# Editing a minibinder against a Metabacillus DUF1064 protein

The target is a DUF1064 domain-containing protein from Metabacillus. Its site spans strands and loops and mixes hydrophobic with polar side chains.

Target sequence: MKILKLSKKAYKQYTTTVKGNEDTDMDQVARKLTRNIQIVKEKVERHKWMKEKLIHESMFWTTYCYGDLHIKVWNGKVIRVKNFQGDNEFEFFVPKRRYEQISKQLRIEGYEKKFSRKKNNRKFV

The starting binder, a three-helix protein of 81 residues: HYTRREIRRMIRDSEEFLQELDSIEDPEFRERIKRRVRRILRELRRILRSGRYNDAVDRRVRRILREAKRILREIARKEAQ

A model of the two together, with the target as the first chain:
Amino acid sequence: MKILKLSKKAYKQYTTTVKGNEDTDMDQVARKLTRNIQIVKEKVERHKWMKEKLIHESMFWTTYCYGDLHIKVWNGKVIRVKNFQGDNEFEFFVPKRRYEQISKQLRIEGYEKKFSRKKNNRKFV
Amino acid sequence: HYTRREIRRMIRDSEEFLQELDSIEDPEFRERIKRRVRRILRELRRILRSGRYNDAVDRRVRRILREAKRILREIARKEAQ
Repeated sequence: MKILKLSKKAYKQYTTTVKGNEDTDMDQVARKLTRNIQIVKEKVERHKWMKEKLIHESMFWTTYCYGDLHIKVWNGKVIRVKNFQGDNEFEFFVPKRRYEQISKQLRIEGYEKKFSRKKNNRKFV
Repeated sequence: HYTRREIRRMIRDSEEFLQELDSIEDPEFRERIKRRVRRILRELRRILRSGRYNDAVDRRVRRILREAKRILREIARKEAQ
């Protein structure tokens, strides 16, 4: 899975509007946004009728709607991020198994530690 | 037919795209692309002012959309160098 490039402006938008990510570095934000877009793409692939609500094609870019988080992509780069925080009329469900699998594939922080702790448990018995 | 709302959306997208073009490092290429986007903007604004939404306007908008696609391909080609 190819990690999208990330503009400095989109990075600042993400870290100021997405709770819990105020200190997340640029590489990790790019990975998290790639995960979000992949989940949107998979949802549209399984539910084609959702395409018009979740993927907006404009003259110059594509916007992916991950719930309230709208991700604008131009030329393989995330250029803008807007978090509407409850303004969205459409409820967005995230499949937990796919979210975790993609997180591991993208090496998103926090998912390796959880997995590593389970492996080390056998050393005590 | 394209609607007034759709033409306004295209204008807003073009204005925002002009700001994104500031991230292009090559100044001569950047300014050449900006001039083309400004031309698109002027044409869209003329359509909006005319208040006409007919087959002739549809043809003008489709020509604008083709030019926008050409601009994107040129930017992608430039960045591949």

The site includes target loop residues K5, S58, M59, F60, W61 and N75, and strand residues K72, W74 and I79. Binder helices 1 and 3 face it. All structures and binding effects here are computed, not measured. Each variant is built on and compared with the template, the best design so far.

(1) F17→Q + E20→L + V57→A. Binder F17 rests on target F60, W61 and W74; E20 touches target I79 and pairs with target R80; V57 has no steady contact. The variant is predicted to enhance affinity and becomes the template. Q17 retains target F60 and hydrogen-bonds to W74, while L20 covers target W61, W74 and I79. The new bond and hydrophobic cover may outweigh the lost salt bridge.

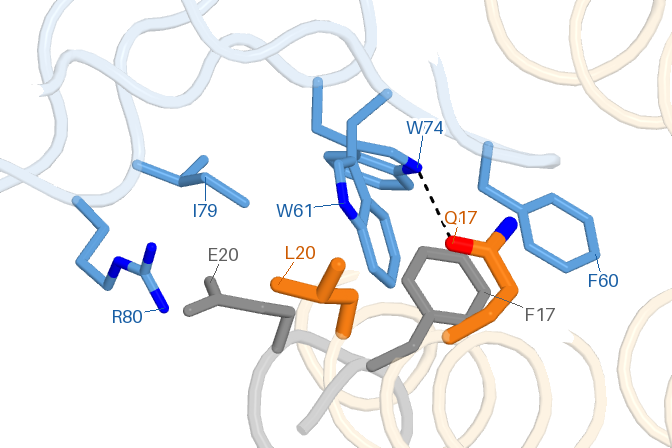
F17→Q + E20→L near target F60, W61, W74, I79 and R80, with old side chains gray, new ones orange and target residues blue. The close-ups each come from a single predicted structure, whose polar contacts are dashed; the text counts only contacts that most of the models share.

(2) S14→F + L72→F. Binder S14 grazes target M59 and F60, and L72 rests on target F60. Predicted affinity declines sharply. No reliable pose emerges; perhaps the added rings crowd the target loop.

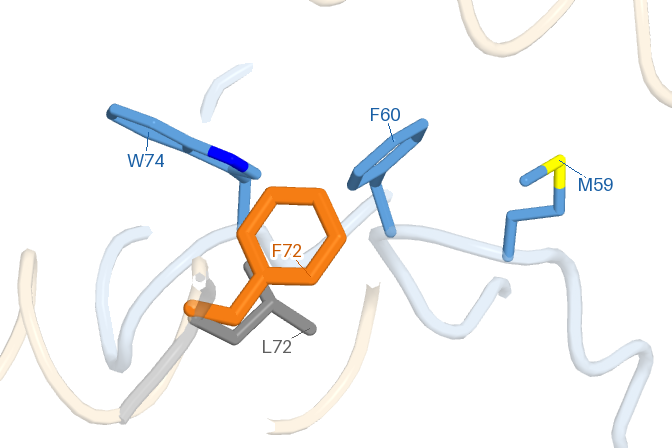
L72→F, overlaid on the template's pose, near target M59, F60 and W74.

(3) L20→N + A68→V + E79→H. Binder L20 covers target W61, W74 and I79; A68 meets target M59 and F60; E79 forms a salt bridge with target K5 and a hydrogen bond with N75. The edits destabilize the modelled complex. N20 keeps only target W74, V68 keeps both partners, and H79 hydrogen-bonds to target K5. Reduced hydrophobic cover and the lost charge pair are plausible causes.

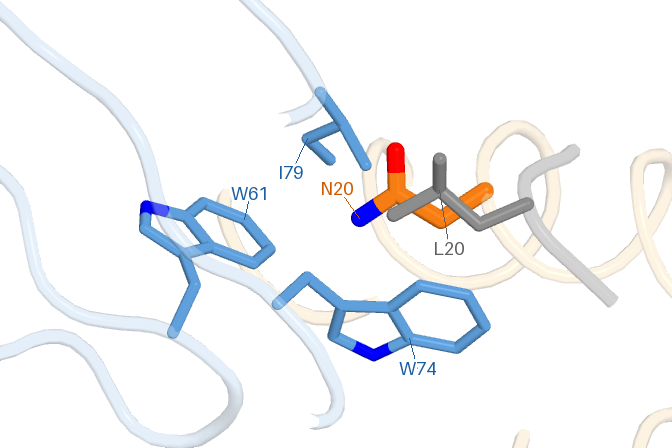
L20→N near target W61, W74 and I79.

(4) S14→L + E79→L. Binder S14 skims target M59 and F60, while E79 engages target K5 and N75. The pair seems to hurt predicted binding badly, leaving no dependable pose. Leucine may be too large at 14 and cannot form a salt bridge at 79.

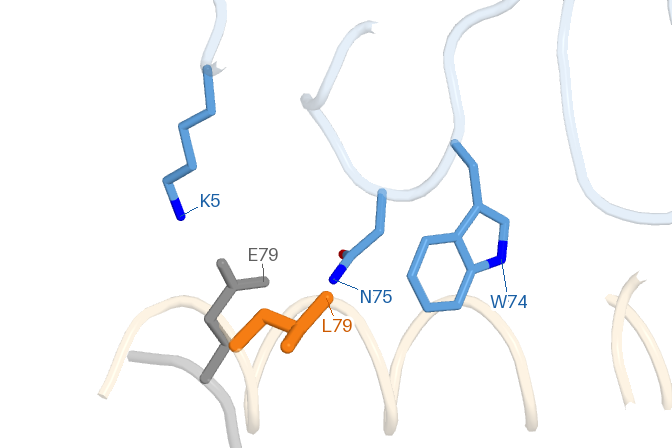
E79→L, overlaid on the template's pose, near target K5, W74 and N75.

(5) E16→K + S23→D. On helix 1, E16 lies against target W61 and pairs with K72; S23 grazes target W74. The variant is predicted to lower affinity. K16 keeps target W61 but loses the salt bridge and approaches the like-charged target K9. A new bridge from D23 to target K77 apparently does not fully compensate.

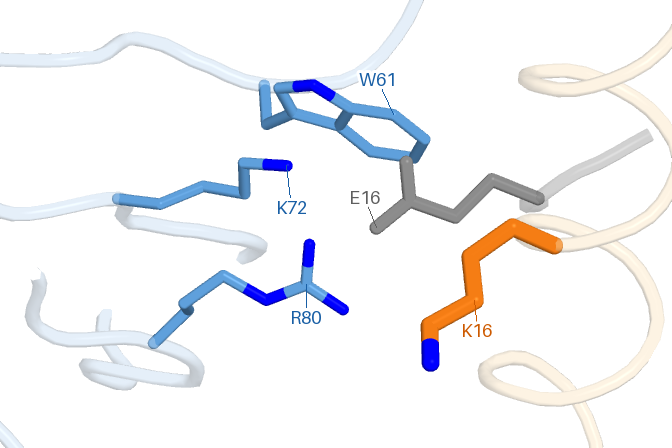
E16→K near target W61, K72 and R80.

(6) S14→L + L20→A + I75→W. Binder S14 borders target M59 and F60, L20 covers target W61, W74 and I79, and I75 brushes target W74 and N75. Computed affinity falls far below the template's. Without a trustworthy pose, crowding at 14 or 75 and lost packing at 20 remain conjectures.

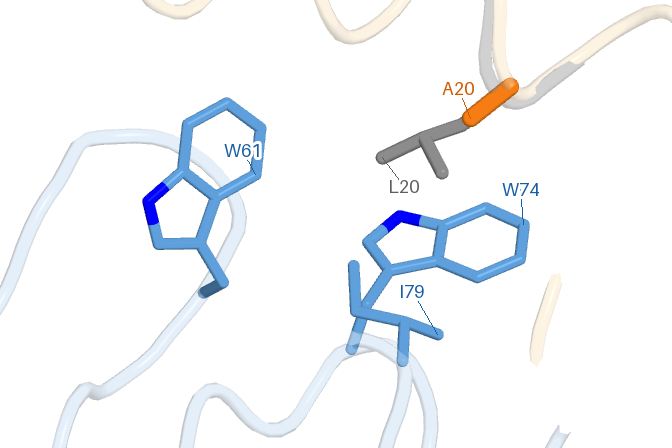
L20→A, overlaid on the template's pose, near target W61, W74 and I79.

(7) E16→N + I64→M. Binder E16 contacts target W61 and K72; I64, on helix 3, grazes target M59. The modelled complex is greatly destabilized. M64 remains peripheral and N16 still touches target W61, so the missing bridge to target K72 is the likeliest cause.

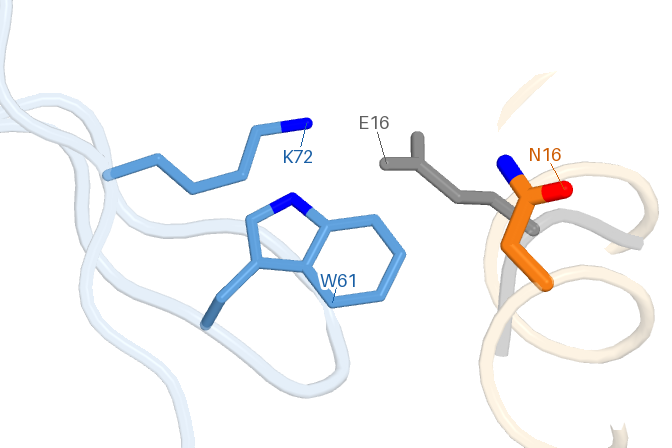
E16→N near target W61 and K72.

(8) S14→E + E16→Q + S23→M + E79→D. Binder S14 skims target M59 and F60, and S23 skims target W74; E16 and E79 pair with target K72 and K5, respectively. Predicted binding suffers heavily. The pose is unresolved, but enlarging position 14 and altering both salt-bridge partners could each contribute.

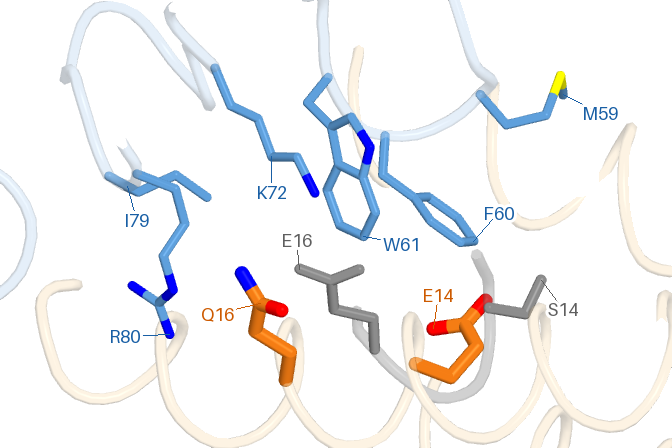
E16→Q + S14→E near target M59, F60, W61 and K72.

(9) D13→H + E16→H + I40→L + L44→Y. Both acids touch target W61, and E16 pairs with target K72. On helix 2, I40 grazes target M59 and F60, and L44 meets target M59. The variant is predicted to lower affinity greatly. It has no reliable placement, possibly because of the lost negative charges or tyrosine's bulk.

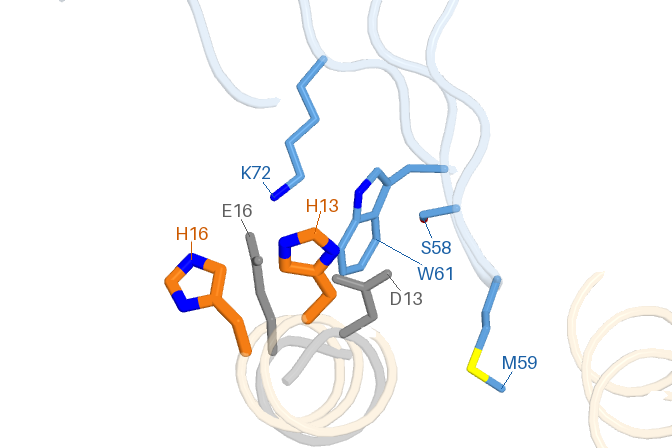
D13→H + E16→H, overlaid on the template's pose, near target S58, M59, W61 and K72.

(10) E16→D + I75→D. Binder E16 contacts target W61 and K72; I75 brushes target W74 and N75. Expected affinity drops steeply. D16 keeps the charge but loses the bridge, suggesting that reach matters. Binder I24 gains target W74, but E79 loses its bond to target N75, and D75 may share the blame.

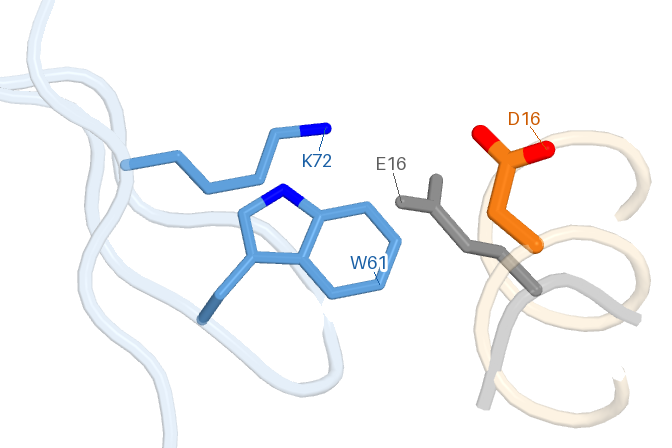
E16→D near target W61 and K72.

(11) M10→Q + E79→W. Binder M10, on helix 1, rests on target M59; E79 engages target K5 and N75. The edits strongly destabilize the predicted complex. Q10 still meets target M59, while W79 lies against target W74 and N75. The lost salt bridge and a more polar neighbor for methionine may both be costly.

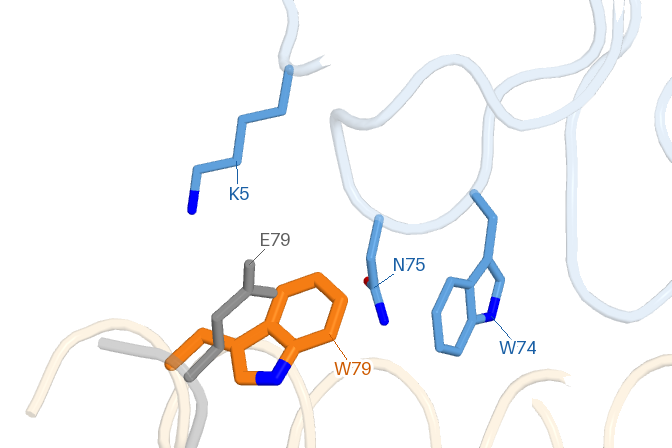
E79→W near target K5, W74 and N75.

(12) I40→L + E79→W. Binder I40 skims target M59 and F60; E79 bonds to target K5 and N75. This pair seems to hurt predicted binding. L40 only grazes target M59, and W79 rests on target W74, probably a poor exchange for the polar bonds. The milder loss than in variant 11 hints that M10 matters.

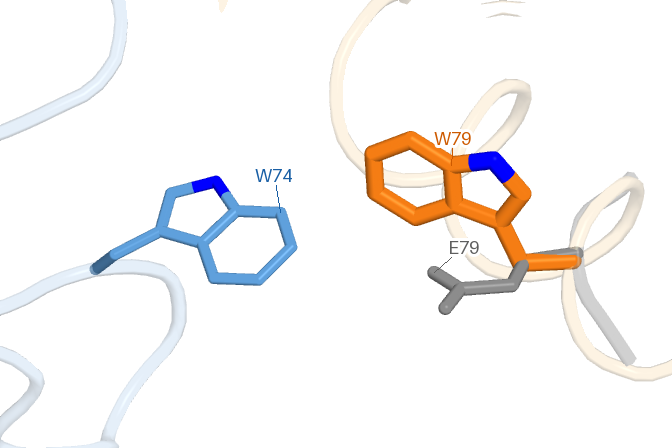
E79→W near target W74, with the template overlaid on the new pose.

(13) E16→R + L20→M + I75→E + A76→S. Binder E16 pairs with target K72, L20 covers target W61, W74 and I79, and I75 and A76 brush target N75. The variant is predicted to lower affinity markedly. E75 settles on target N75 and I24 on target W74, but R16 loses the bridge, M20 misses target I79, and E79 loses its hydrogen bond. These losses presumably dominate.

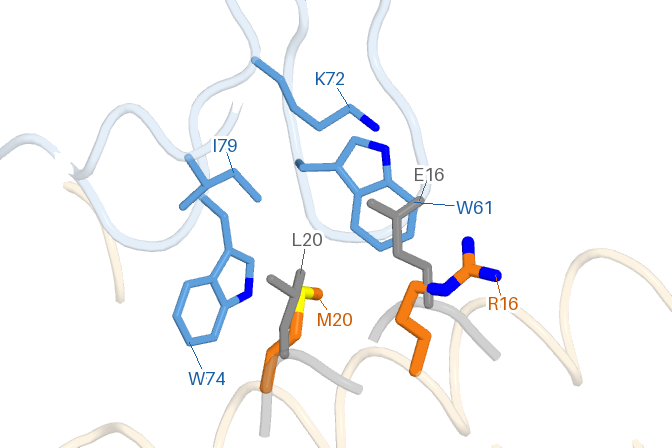
L20→M + E16→R near target W61, K72, W74 and I79.

(14) L20→A + L44→I + L65→V + A76→L. Binder L20 covers target W61, W74 and I79; L44 and L65 meet target M59; A76 grazes target N75. Computed affinity declines severely. The binder shifts: L76 reaches target W74 and I79, and binder R5 and R9 find target E52 and H56. A20 makes no steady contact, E16 leaves target W61 and Q17 leaves target W74, suggesting that helix 1 has lost an anchor.

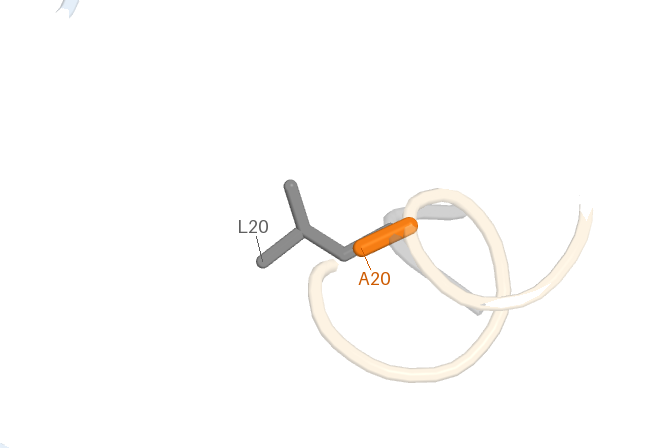
L20→A, with the template overlaid on the new pose and no target residue close enough to draw.

(15) L20→Y + L65→P. Binder L20 sits on target W61, W74 and I79, and L65, on helix 3, on target M59. The edits stabilize the modelled complex, and this variant becomes the template. Y20 keeps leucine's partners and hydrogen-bonds to target K72, a plausible source of the gain. P65 still touches target M59, which gains binder I64 and loses L44. Proline usually strains helices, and the contacts do not explain its tolerance here.

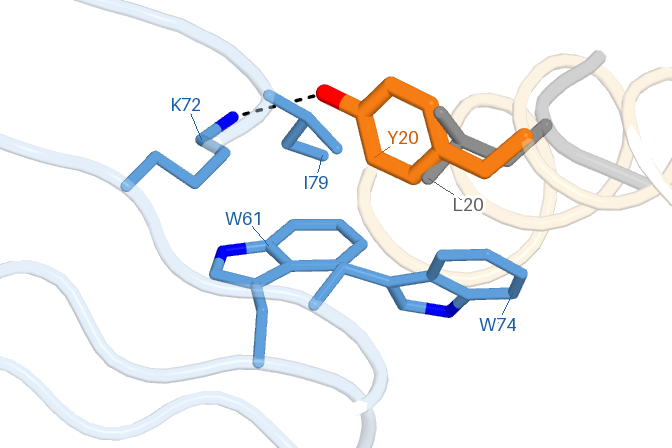
L20→Y near target W61, K72, W74 and I79.

(16) D13→E + Y20→L + S23→T + L72→V. Binder D13 touches target W61; Y20 contacts target W61, K72, W74 and I79; S23 grazes target W74; L72 meets target F60. The set seems to help predicted binding and is carried forward. The longer E13 hydrogen-bonds to target S58 and the M59 backbone. V72 keeps target F60, now joined by binder I71, and I75 settles on target N75. These gains may outweigh the hydrogen bonds lost at binder positions 20 and 79, though no edit is isolated.

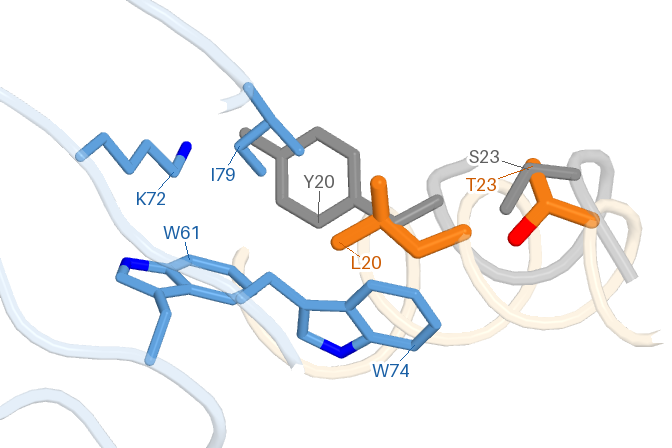
Y20→L + S23→T near target W61, K72, W74 and I79.

(17) E13→M + Q17→T + L21→Q + I71→M. Binder E13 bonds to target S58 and M59; Q17 bonds to target W74, which L21 grazes; Q17 and I71 touch target F60. The variant is predicted to lower affinity sharply. No credible pose results, perhaps because methionine cannot replace glutamate's hydrogen bonds and threonine lacks glutamine's reach.

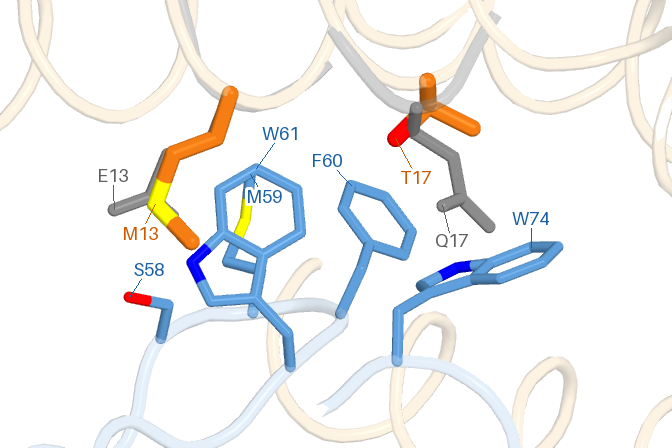
E13→M + Q17→T, overlaid on the template's pose, near target S58, M59, F60, W61 and W74.

The best design is variant 16, which has a confidently modelled interface and is predicted to bind far better than the start. Its net edits are D13→E + F17→Q + E20→L + S23→T + V57→A + L65→P + L72→V.

Final sequence: HYTRREIRRMIRESEEQLQLLDTIEDPEFRERIKRRVRRILRELRRILRSGRYNDAADRRVRRIPREAKRIVREIARKEAQ

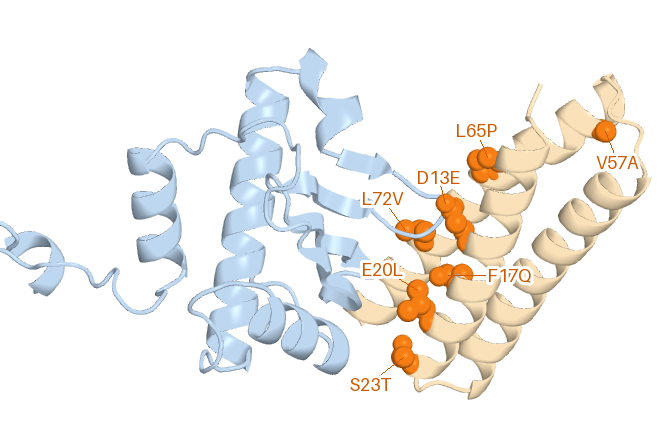
The final complex, with the target pale blue, the binder pale orange and side chains that differ from the start as orange spheres.

Against this target, the predictions favor hydrophobic packing bordered by polar bonds. Binder position 20 suits leucine or tyrosine over target W61, W74 and I79. Nonpolar side chains at binder 10, 68, 71 and 72 cover target M59 and F60. Glutamine at 17 hydrogen-bonds to target W74, and glutamates at 13, 16 and 79 reach the target's S58–M59 loop, K72 and K5, respectively.

The predictions disfavor replacing binder E16 or E79, even with aspartate, shrinking position 20 to alanine or asparagine, and enlarging S14, which always accompanies the loss of a reliable pose. Each caution is inferred from edits made in combination.